# Changing an antibody Fv against fungalysin

The target was fungalysin from Paxillus involutus ATCC 200175: MSLWTRNLTFKSNDLGHDATLVLIFDKDIQGIYRDTSQVCWKALEFPAQGQYSANATFQNQIAFVKPEVEGGVIVGASAYTFVGFGQQTTLTKDGNNAYKFSTPAVVMGLPGMKNGCPDSEDVAMGIAGSNPGAPPVPALYFSDVPSKALLNSQFNPDLSAYITSQYREGEIIRGQVSSPVIWNYNLARLRESTTWALTYDPATGQYMLTQE

The starting Fv, with each chain numbered sequentially: VH: DVQLQESGPSLVKPSQTLSLTCSVTGDSITNKFNSWIRKFPGNRLEYMGFVFEGDATNYNPSLKSRISITRDTSKNQYYLDLNSVTTEDTATYYCANNFLDYWGQGTLVTVSA VL: DIVLTQSPATLSVTPGNSVSLSCRASQSIYGNLHWYQQKSHESPRLLIKYASRLESGIPSRFSGSGSGTDFTLSINSVETEDFGMYFCQQAQDPPVTFGGGTKLEIK

Computed backbone of the complex, before any changes:
């Protein structure tokens, strides 16, 4: 499977209000586990006045992550490994509770991970960062994956944007985002680089993102 | 519309090698699992193994070292060789695409002296 | 190897009635179970993947449920084209294995 990148540029000019643009991936994945939560992938802040520009970069390279969570926010990873099409990894922990993902092996299936720990584990799915050595940025969270369960993923890069200050990057989203979706695209169908203008319409009270 | 077609001999003598070809149209085999499955008399299905990207293979342990699955991506074909056959290898042989989404029509191979 | 036991071996039904077919695994396969239909002189056709996900082009009268060791394929209001063999298949642990099948036939 070929790797590809999408560079998203979001711009404002005299927006009139301070606003936070939150980017969240869809949680519709194939698999045997249904206790899936979305994670705030990006939270981009736009000032009320002046010209401003913020960027988000997506790479279609996916990792499984043993997350470190503080106050409902993923703040780090105890272990992670990137997996490709037809690869499966196994999460284990040793007698000192040090987590490890096995070197991915070829197995007939979607990219996947098996919980090889004796107990249920929380795991996350992350997206490759902008730098080759950077740890993955969390996108989805899976609570209480049972021992020996196989979690498969056919990640669908369906991304939604919202105006809300409710979430921080890495925050596990409980329930649904209450703000309206103002932008939704499958990133596989976009050009490599796209630019989007964030505007506020005082007549309707609504924010919009339109492609430049 | 992916299509798979098995071809090869319908009769093989014991101790010989069974060799079959799967020809695929409508999709590339390059980044796919390319599988062989057989159905014995009495409707028992057995997964035999696959060849995958980088010519990586995975074989059913029941076939031990008798099986070889190979491919030629330039012809969009993959192949089954089963060595040292016996009458117990008489079955309908299927090739199947990727996650067994699409199967060929199957070819009956009889092993008989 | 993971053994899949399908029951009943034969199920007779009048068209228009609903049926359920059972597949039981010898150990937990969580949701890694797939259902196939095979009619006479045809190759197997994928119906359901991952226990409950209906394959594209398969009528909505087919549905799947279950997790762990016990799985069910349900056909709501059986139609005459539904008669044939049904197999379950797991890919949780190598090797891939299939159930022995259930024959669905007209009553």
């Amino acid at each position: 499977m070929s790797l590809w990148t999408r560079n998203l540029t979001f711009k404002s000019n005299d927006l009139g209000h301070d606003a936070t643009l939150v980017l969240i991936f869809d949680k519709d994945i194939q698999g045997i586990y249904r206790d899936t939560s979305q994670v705030c992938w990006k939270a981009l802040e736009f000032p009320a006045q002046g010209q401003y520009s913020a960027n988000a970069t997506f790479q279609n390279q996916i990792a499984f992550v043993k997350p470190e969570v503080e106050g409902g926010v993923i703040v780090g990873a105890s272990a992670y490994t990137f997996v490709g099409f037809g690869q499966q990894t196994t999460l284990t922990k040793d007698g000192n509770n040090a987590y490890k993902f096995s070197t991915p092996a070829v197995v007939m299936g979607l990219p996947g991970m098996k919980n090889g720990c004796p107990d249920s584990e929380d795991v996350a799915m992350g997206i490759a960062g902008s730098n080759p050595g950077a740890p993955p940025v969390p996108a989805l969270y899976f609570s209480d994956v049972p021992s020996k369960a196989l979690l498969n993923s056919q990640f669908n890069p369906d991304l939604s944007a919202y105006i809300t200050s409710q979430y921080r990057e890495g925050e596990i989203i409980r329930g649904q985002v209450s703000s309206p979706v103002i932008w939704n695209y499958n990133l596989a169908r976009l050009r490599e680089s796209t630019t989007w203008a964030l505007t506020y319409d005082p007549a309707t009270g609504q924010y919009m993102l339109t492609q430049e | 519309d992916v299509q798979l077609q098995e071809s090869g001999p319908s009769l093989v003598k014991p101790s010989q090698t069974l060799s079959l070809t799967c020809s695929v149209t409508g999709d590339s085999i390059t980044n796919k699992f390319n599988s062989w499955i057989r159905k014995f008399p009495g409707n028992r299905l057995e997964y035999m193994g696959f060849v995958f990207e980088g010519d990586a293979t995975n074989y059913n342990p029941s076939l031990k070292s008798r099986i070889s699955i190979t491919r030629d991506t330039s012809k969009n074909q993959y192949y089954l060789d089963l060595n040292s056959v016996t009458t117990e290898d008489t079955a309908t042989y299927y090739c199947a695409n990727n996650f067994l989404d699409y199967w060929g029509q199957g070819t009956l191979v009889t092993v008989s002296a | 190897d993971i053994v899949l036991t399908q029951s009943p071996a034969t199920l007779s039904v009048t068209p228009g009635n609903s049926v359920s077919l059972s597949c039981r695994a010898s150990q937990s396969i969580y949701g890694n179970l797939h259902w196939y239909q095979q009619k006479s002189h045809e190759s197997p056709r994928l119906l359901i993947k991952y226990a409950s996900r209906l394959e594209s082009g398969i009528p909505s009268r087919f549905s799947g449920s279950g997790s762990g060791t016990d799985f069910t394929l349900s056909i709501n209001s059986v139609e005459t084209e539904d008669f044939g063999m049904y197999f379950c298949q797991q890919a949780q642990d190598p090797p891939v294995t299939f159930g022995g099948g259930t024959k669905l036939e007209i009553k």

Whether a change strengthened, weakened or maintained binding was decided by computation, and the structures too were modelled rather than measured.

## Heavy F52S

The first candidate put serine in place of heavy F52, a CDR-H2 residue that lay against target F85 and V106. The change was predicted to impair binding, so the starting design remained the template. No reliable pose emerged, but serine was probably too small and polar to cover those hydrophobic side chains.

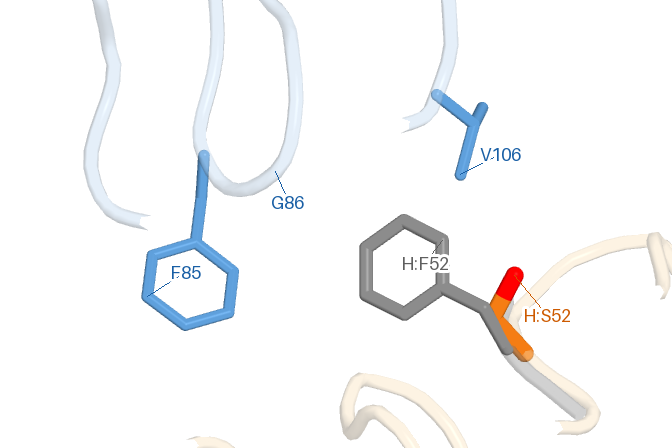
Heavy F52S overlaid on the template's pose, with the old side chain gray, the new one orange, and target F85, G86 and V106 blue. Here and below, any dashes link polar atoms that lie close in one sampled model; some don't hold up in repeat predictions, and the text doesn't count them.

## Heavy N58K

Heavy N58, also in CDR-H2, only grazed target V106. With lysine there, predicted affinity rose, and this candidate became the template. The lysine formed a hydrogen bond to the backbone of target V106, suggesting that its extra length bridged a gap asparagine could not.

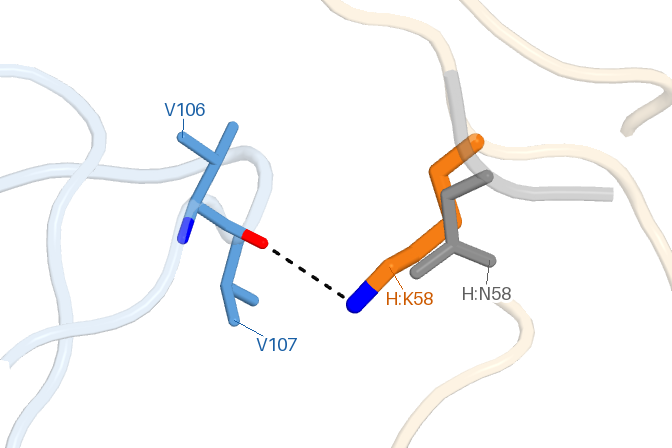
Heavy N58K beside target V106 and V107.

## Heavy E53R + light Y30F

Heavy E53 in CDR-H2 had no stable contact, while light Y30 in CDR-L1 rested on target P146, K148 and A149 and hydrogen-bonded to the S147 backbone. The candidate was predicted to bind more tightly, and both changes were kept.

Heavy R53 gained a hydrogen bond to the backbone of target F85. Light F30 preserved the ring's packing but, lacking a hydroxyl, lost the bond to target S147. The new bond may have outweighed that loss, though neither change was tested alone.

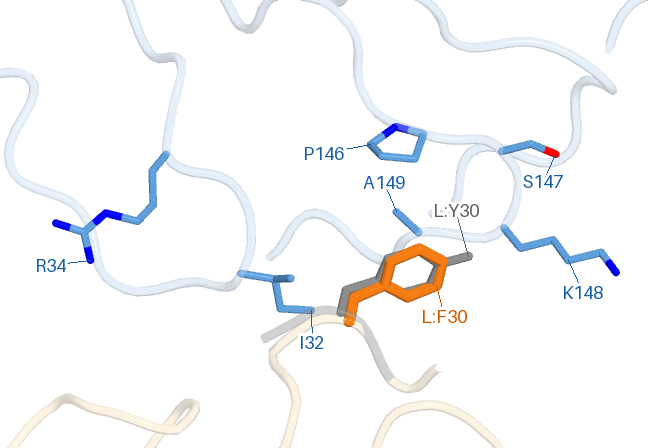
Light Y30F among target P146, S147, K148 and A149.

## Heavy F99W

Tryptophan replaced heavy F99, which sat in CDR-H3 against target F85, G109 and L110. Predicted affinity fell, and the change was dropped. The larger ring traded target F85 for P111, and heavy R53 lost its backbone bond, although heavy F50 picked up target V107. The added bulk probably nudged the heavy chain away from target F85.

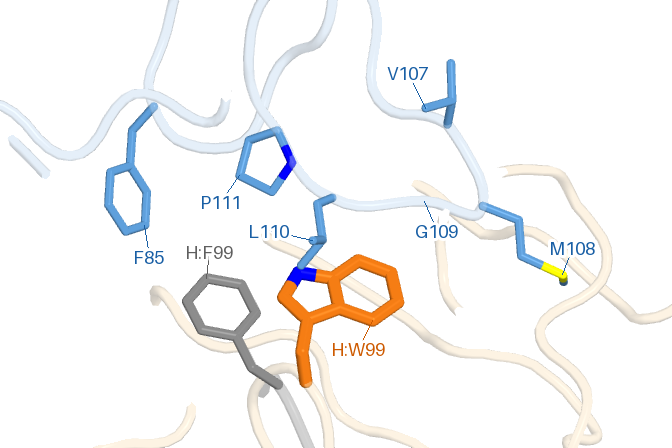
Heavy F99W with target F85, G109, L110 and P111.

## Heavy S35V + light N32P

Heavy S35 in CDR-H1 just brushed target M108, and light N32 in CDR-L1 leaned on target I32. By the model, this candidate was far less likely to bind, so the template stood.

Valine remained marginal, proline met target L150, and heavy N98 reached target F85, but light F30 left target P146. Proline restricts the backbone and may have distorted CDR-L1, although the valine could share the blame.

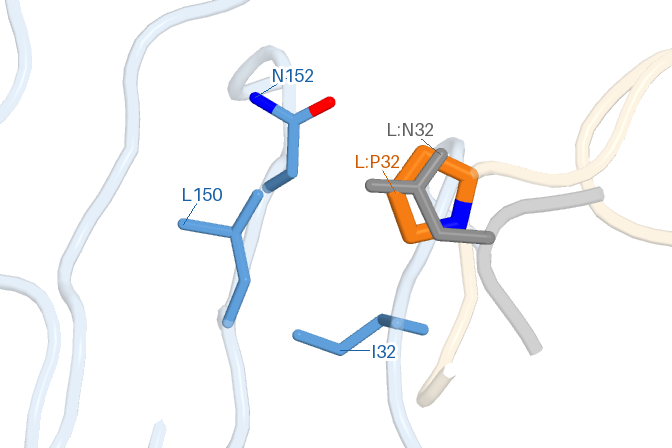
Light N32P near target I32, L150 and N152.

## Heavy F52H + heavy F99W + light F30L

Three phenylalanines changed together. Heavy F52 had covered target F85, G86 and V106; heavy F99, target F85, G109 and L110; and light F30, target P146, K148 and A149. The combination was predicted to impair binding severely and was discarded. It could not be placed reliably, leaving no contacts to explain the result, though heavy F99W had already been unfavorable alone.

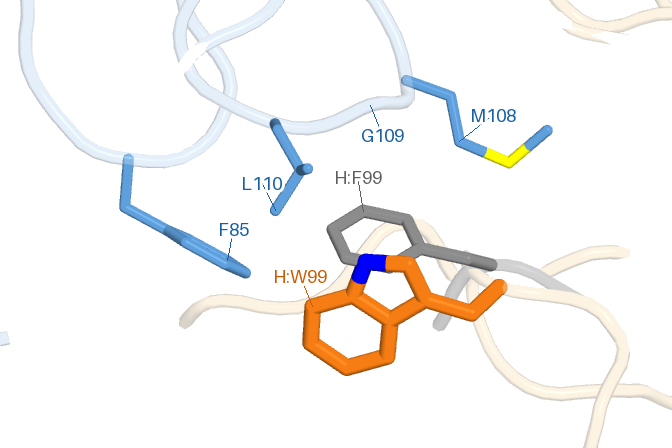
Heavy F99W superimposed on the template's pose, with target F85, M108, G109 and L110.

## Heavy N98Y

Heavy N98 in CDR-H3, which skimmed target F85 and M108, became tyrosine. This candidate was predicted to bind more weakly and was set aside. The tyrosine made only a glancing contact with target L110, so it seemingly added bulk without useful packing.

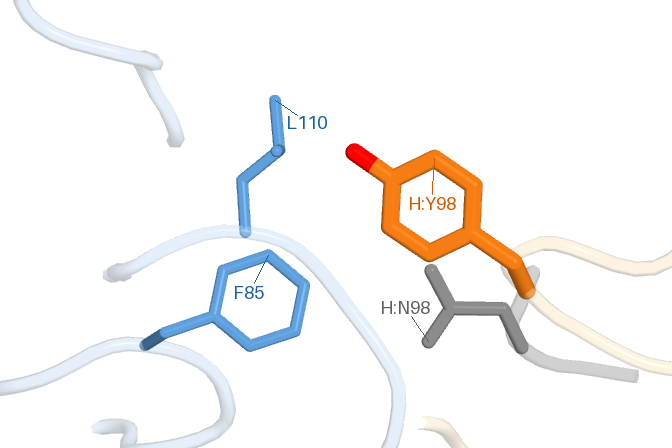
Heavy N98Y with target F85 and L110.

## Heavy F99L + light I29V + light A91S

Heavy F99 lay against target F85, G109 and L110, light I29 in CDR-L1 had no lasting contact, and light A91 in CDR-L3 grazed target L150. Predicted affinity rose sharply, and all three changes entered the template.

Each new residue kept its predecessor's contacts or lack of them. The gains came elsewhere: heavy R53 met target M1, heavy N98 settled on target F85, and light N32 hydrogen-bonded to the target L150 backbone. The loops may have seated more closely, but no single change could be credited.

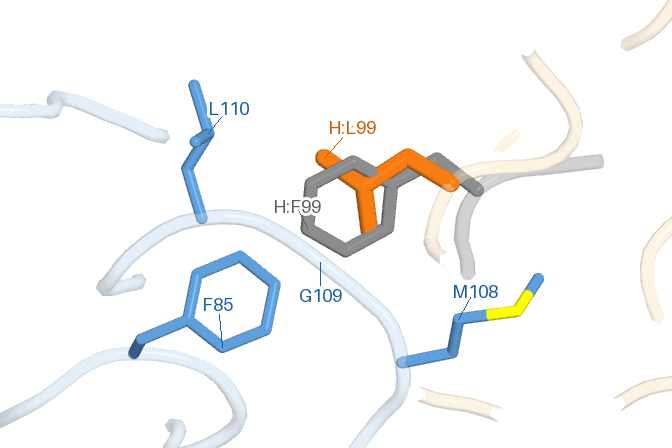
Heavy F99L against target F85, M108, G109 and L110.

## Heavy F52L + light Y50A + light R53H

Heavy F52 covered target F85, G86 and V106. In CDR-L2, light Y50 contacted target G31, L110 and N152, while light R53 made a salt bridge with target D28 and a hydrogen bond to the I29 backbone. Much weaker binding was predicted, and the template was retained.

All three replacements made only faint contact, and heavy R53 lost target M1 and F85. The shorter side chains presumably left gaps that new packing by heavy F50 and light V96 could not offset.

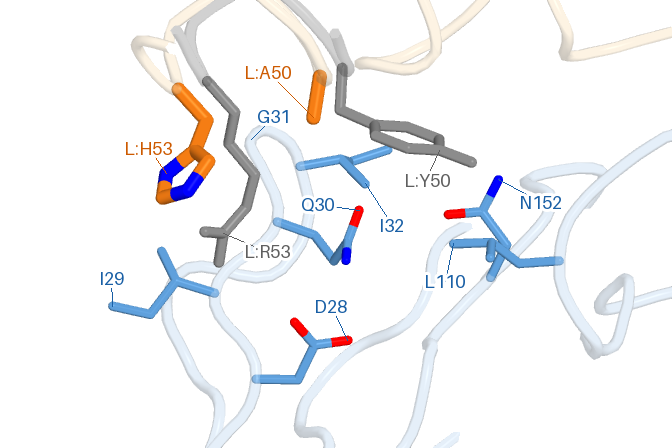
Light R53H + light Y50A with target D28, I29, G31, L110 and N152.

## Heavy F52Y + heavy K58Y + heavy N98F

Heavy F52 sat on target F85, G86 and V106, heavy K58 by now only brushed target V107, and heavy N98 touched target F85. Predicted affinity fell steeply, so none of these changes was kept.

Heavy Y52 bonded to the target F85 backbone, heavy Y58 reached target M108, and heavy F98 met target G109 and L110. However, heavy F33 lost target V107 and M108, and heavy R53 lost its backbone bond. The new contacts apparently displaced more valuable ones.

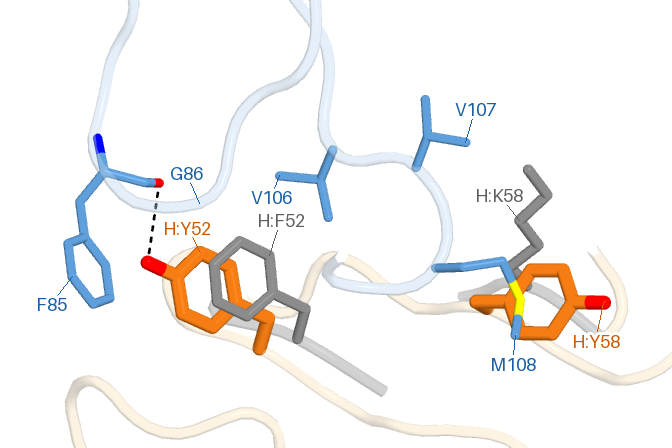
Heavy F52Y + heavy K58Y alongside target F85, V106, V107 and M108.

## Light G31R

Arginine replaced light G31, a CDR-L1 residue with no consistent target contact. Predicted affinity was essentially unchanged, and the template kept glycine. The arginine lay on target I32, and light N32 gained a hydrogen bond to target N152. Repulsion from the nearby positive charge of target R34 may have cancelled those gains.

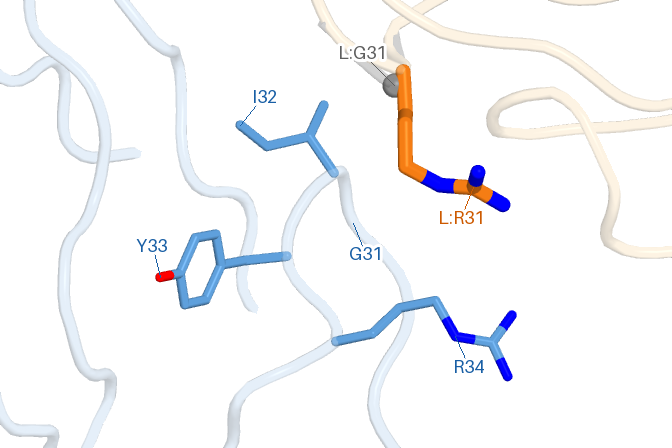
Light G31R next to target I32, Y33 and R34.

## Heavy F33M + light R53Y

Heavy F33 in CDR-H1 spanned target F85, G86, V106, V107 and M108, while light R53 held target D28 and the I29 backbone. The model made this candidate less likely to bind, and it was not carried forward.

Methionine retained only target G86, and tyrosine exchanged both polar links for packing against target Q30. Heavy R53 and L99 also lost target F85. Despite some new contacts elsewhere, losing the broad ring, the charge pair or both probably accounted for the decline.

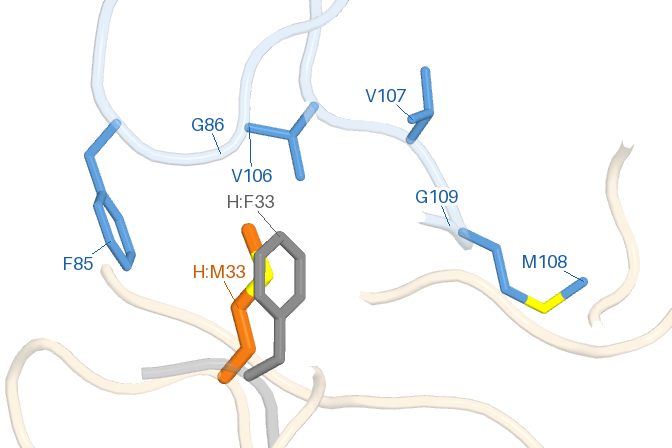
Heavy F33M with target F85, G86, V106, V107 and M108.

## Heavy F33Y + light Y50T

This candidate added a hydroxyl to heavy F33, which bridged the target's F85 and V106–M108 loops, and shortened light Y50, which touched target G31, L110 and N152. It was predicted to bind far more weakly, leaving the template in place. Without a dependable pose, the cause stayed uncertain: either a hydroxyl in a hydrophobic patch or the missing light-chain ring could have hurt.

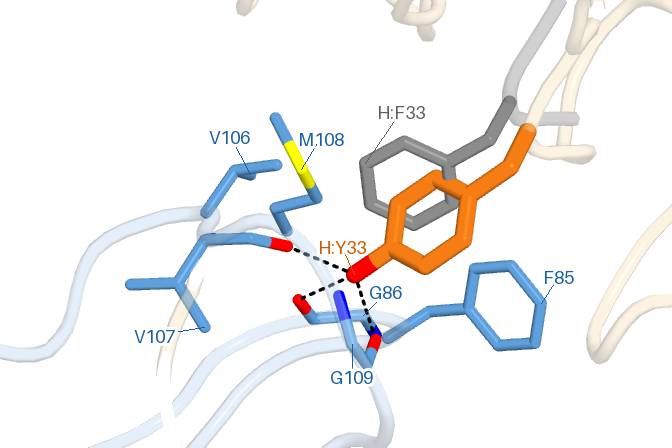
Heavy F33Y placed on the template's pose, near target F85, V106 and M108.

## Heavy F50I + light V96F

Heavy F50 in CDR-H2 pressed on target V106 and M108, and light V96 in CDR-L3 scarcely reached that same methionine. A large drop in predicted affinity ruled the pair out. No trustworthy pose was found, but removing one ring and adding another may have spoiled the fit around target M108.

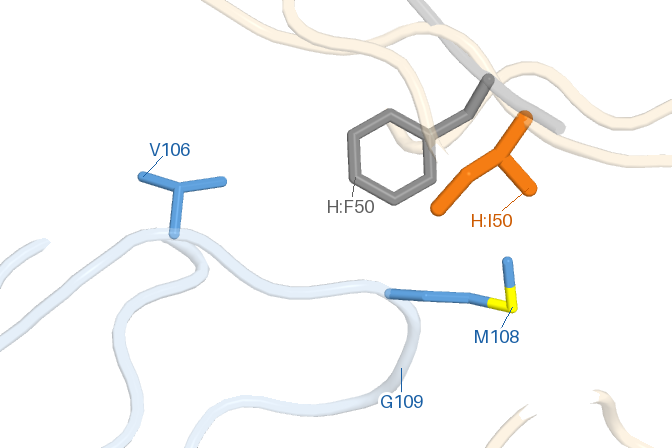
Heavy F50I overlaid on the template's pose, with target V106, M108 and G109.

## Heavy S35Y + heavy L99Y + light G31F

Aromatic residues replaced heavy S35, which grazed target M108; heavy L99, which contacted target F85, G109 and L110; and light G31, which had no regular partner. Together they were predicted to impair binding greatly and were not adopted.

Heavy Y35 only brushed target G109, heavy Y99 shifted to target P111, and light F31 met target G31, I32 and R34. Heavy F33 lost target F85, V107 and M108, suggesting that the extra bulk pushed the central patch out of register.

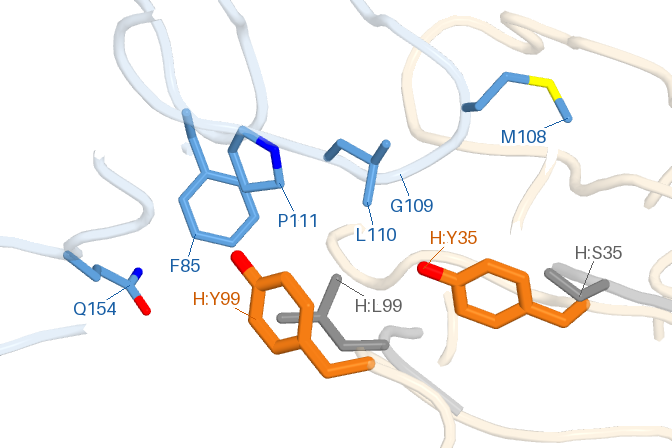
Heavy L99Y + heavy S35Y among target F85, M108, G109, L110 and P111.

## What the predictions favored

The best design carried heavy E53R + N58K + F99L and light I29V + Y30F + A91S. It had a confidently modelled interface and was predicted to bind far more tightly than the start.

Its sequence was: VH: DVQLQESGPSLVKPSQTLSLTCSVTGDSITNKFNSWIRKFPGNRLEYMGFVFRGDATKYNPSLKSRISITRDTSKNQYYLDLNSVTTEDTATYYCANNLLDYWGQGTLVTVSA VL: DIVLTQSPATLSVTPGNSVSLSCRASQSVFGNLHWYQQKSHESPRLLIKYASRLESGIPSRFSGSGSGTDFTLSINSVETEDFGMYFCQQSQDPPVTFGGGTKLEIK

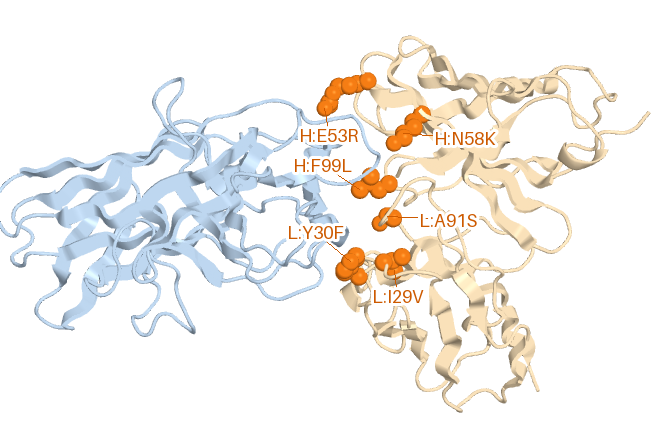
The final complex, with the target pale blue, the binder pale orange and side chains that differ from the start as orange spheres.

The predictions favored a hydrophobic heavy-chain surface over target F85 and the V106–L110 loop: phenylalanines at heavy 33, 50 and 52 and leucine at heavy 99, supported by heavy Y47, A56, N98 and L100. Long, basic side chains suited heavy 53 and 58, where they could reach the target backbone, although only the bond from heavy R53 persisted.

On the light chain, the favored design placed rings at 30 and 50, paired light R53 with target D28 and light D93 with target K114, and used the amides of light N32 and Q92 for backbone hydrogen bonds around target K148–L150.

The predictions argued most directly against serine at heavy 52, tyrosine at heavy 98 and tryptophan at heavy 99. Combined changes also cautioned against proline at light 32 and against replacing heavy F33, heavy F50, light Y50 or light R53. Extra contacts did not pay when they came with a looser hold on target F85 or M108.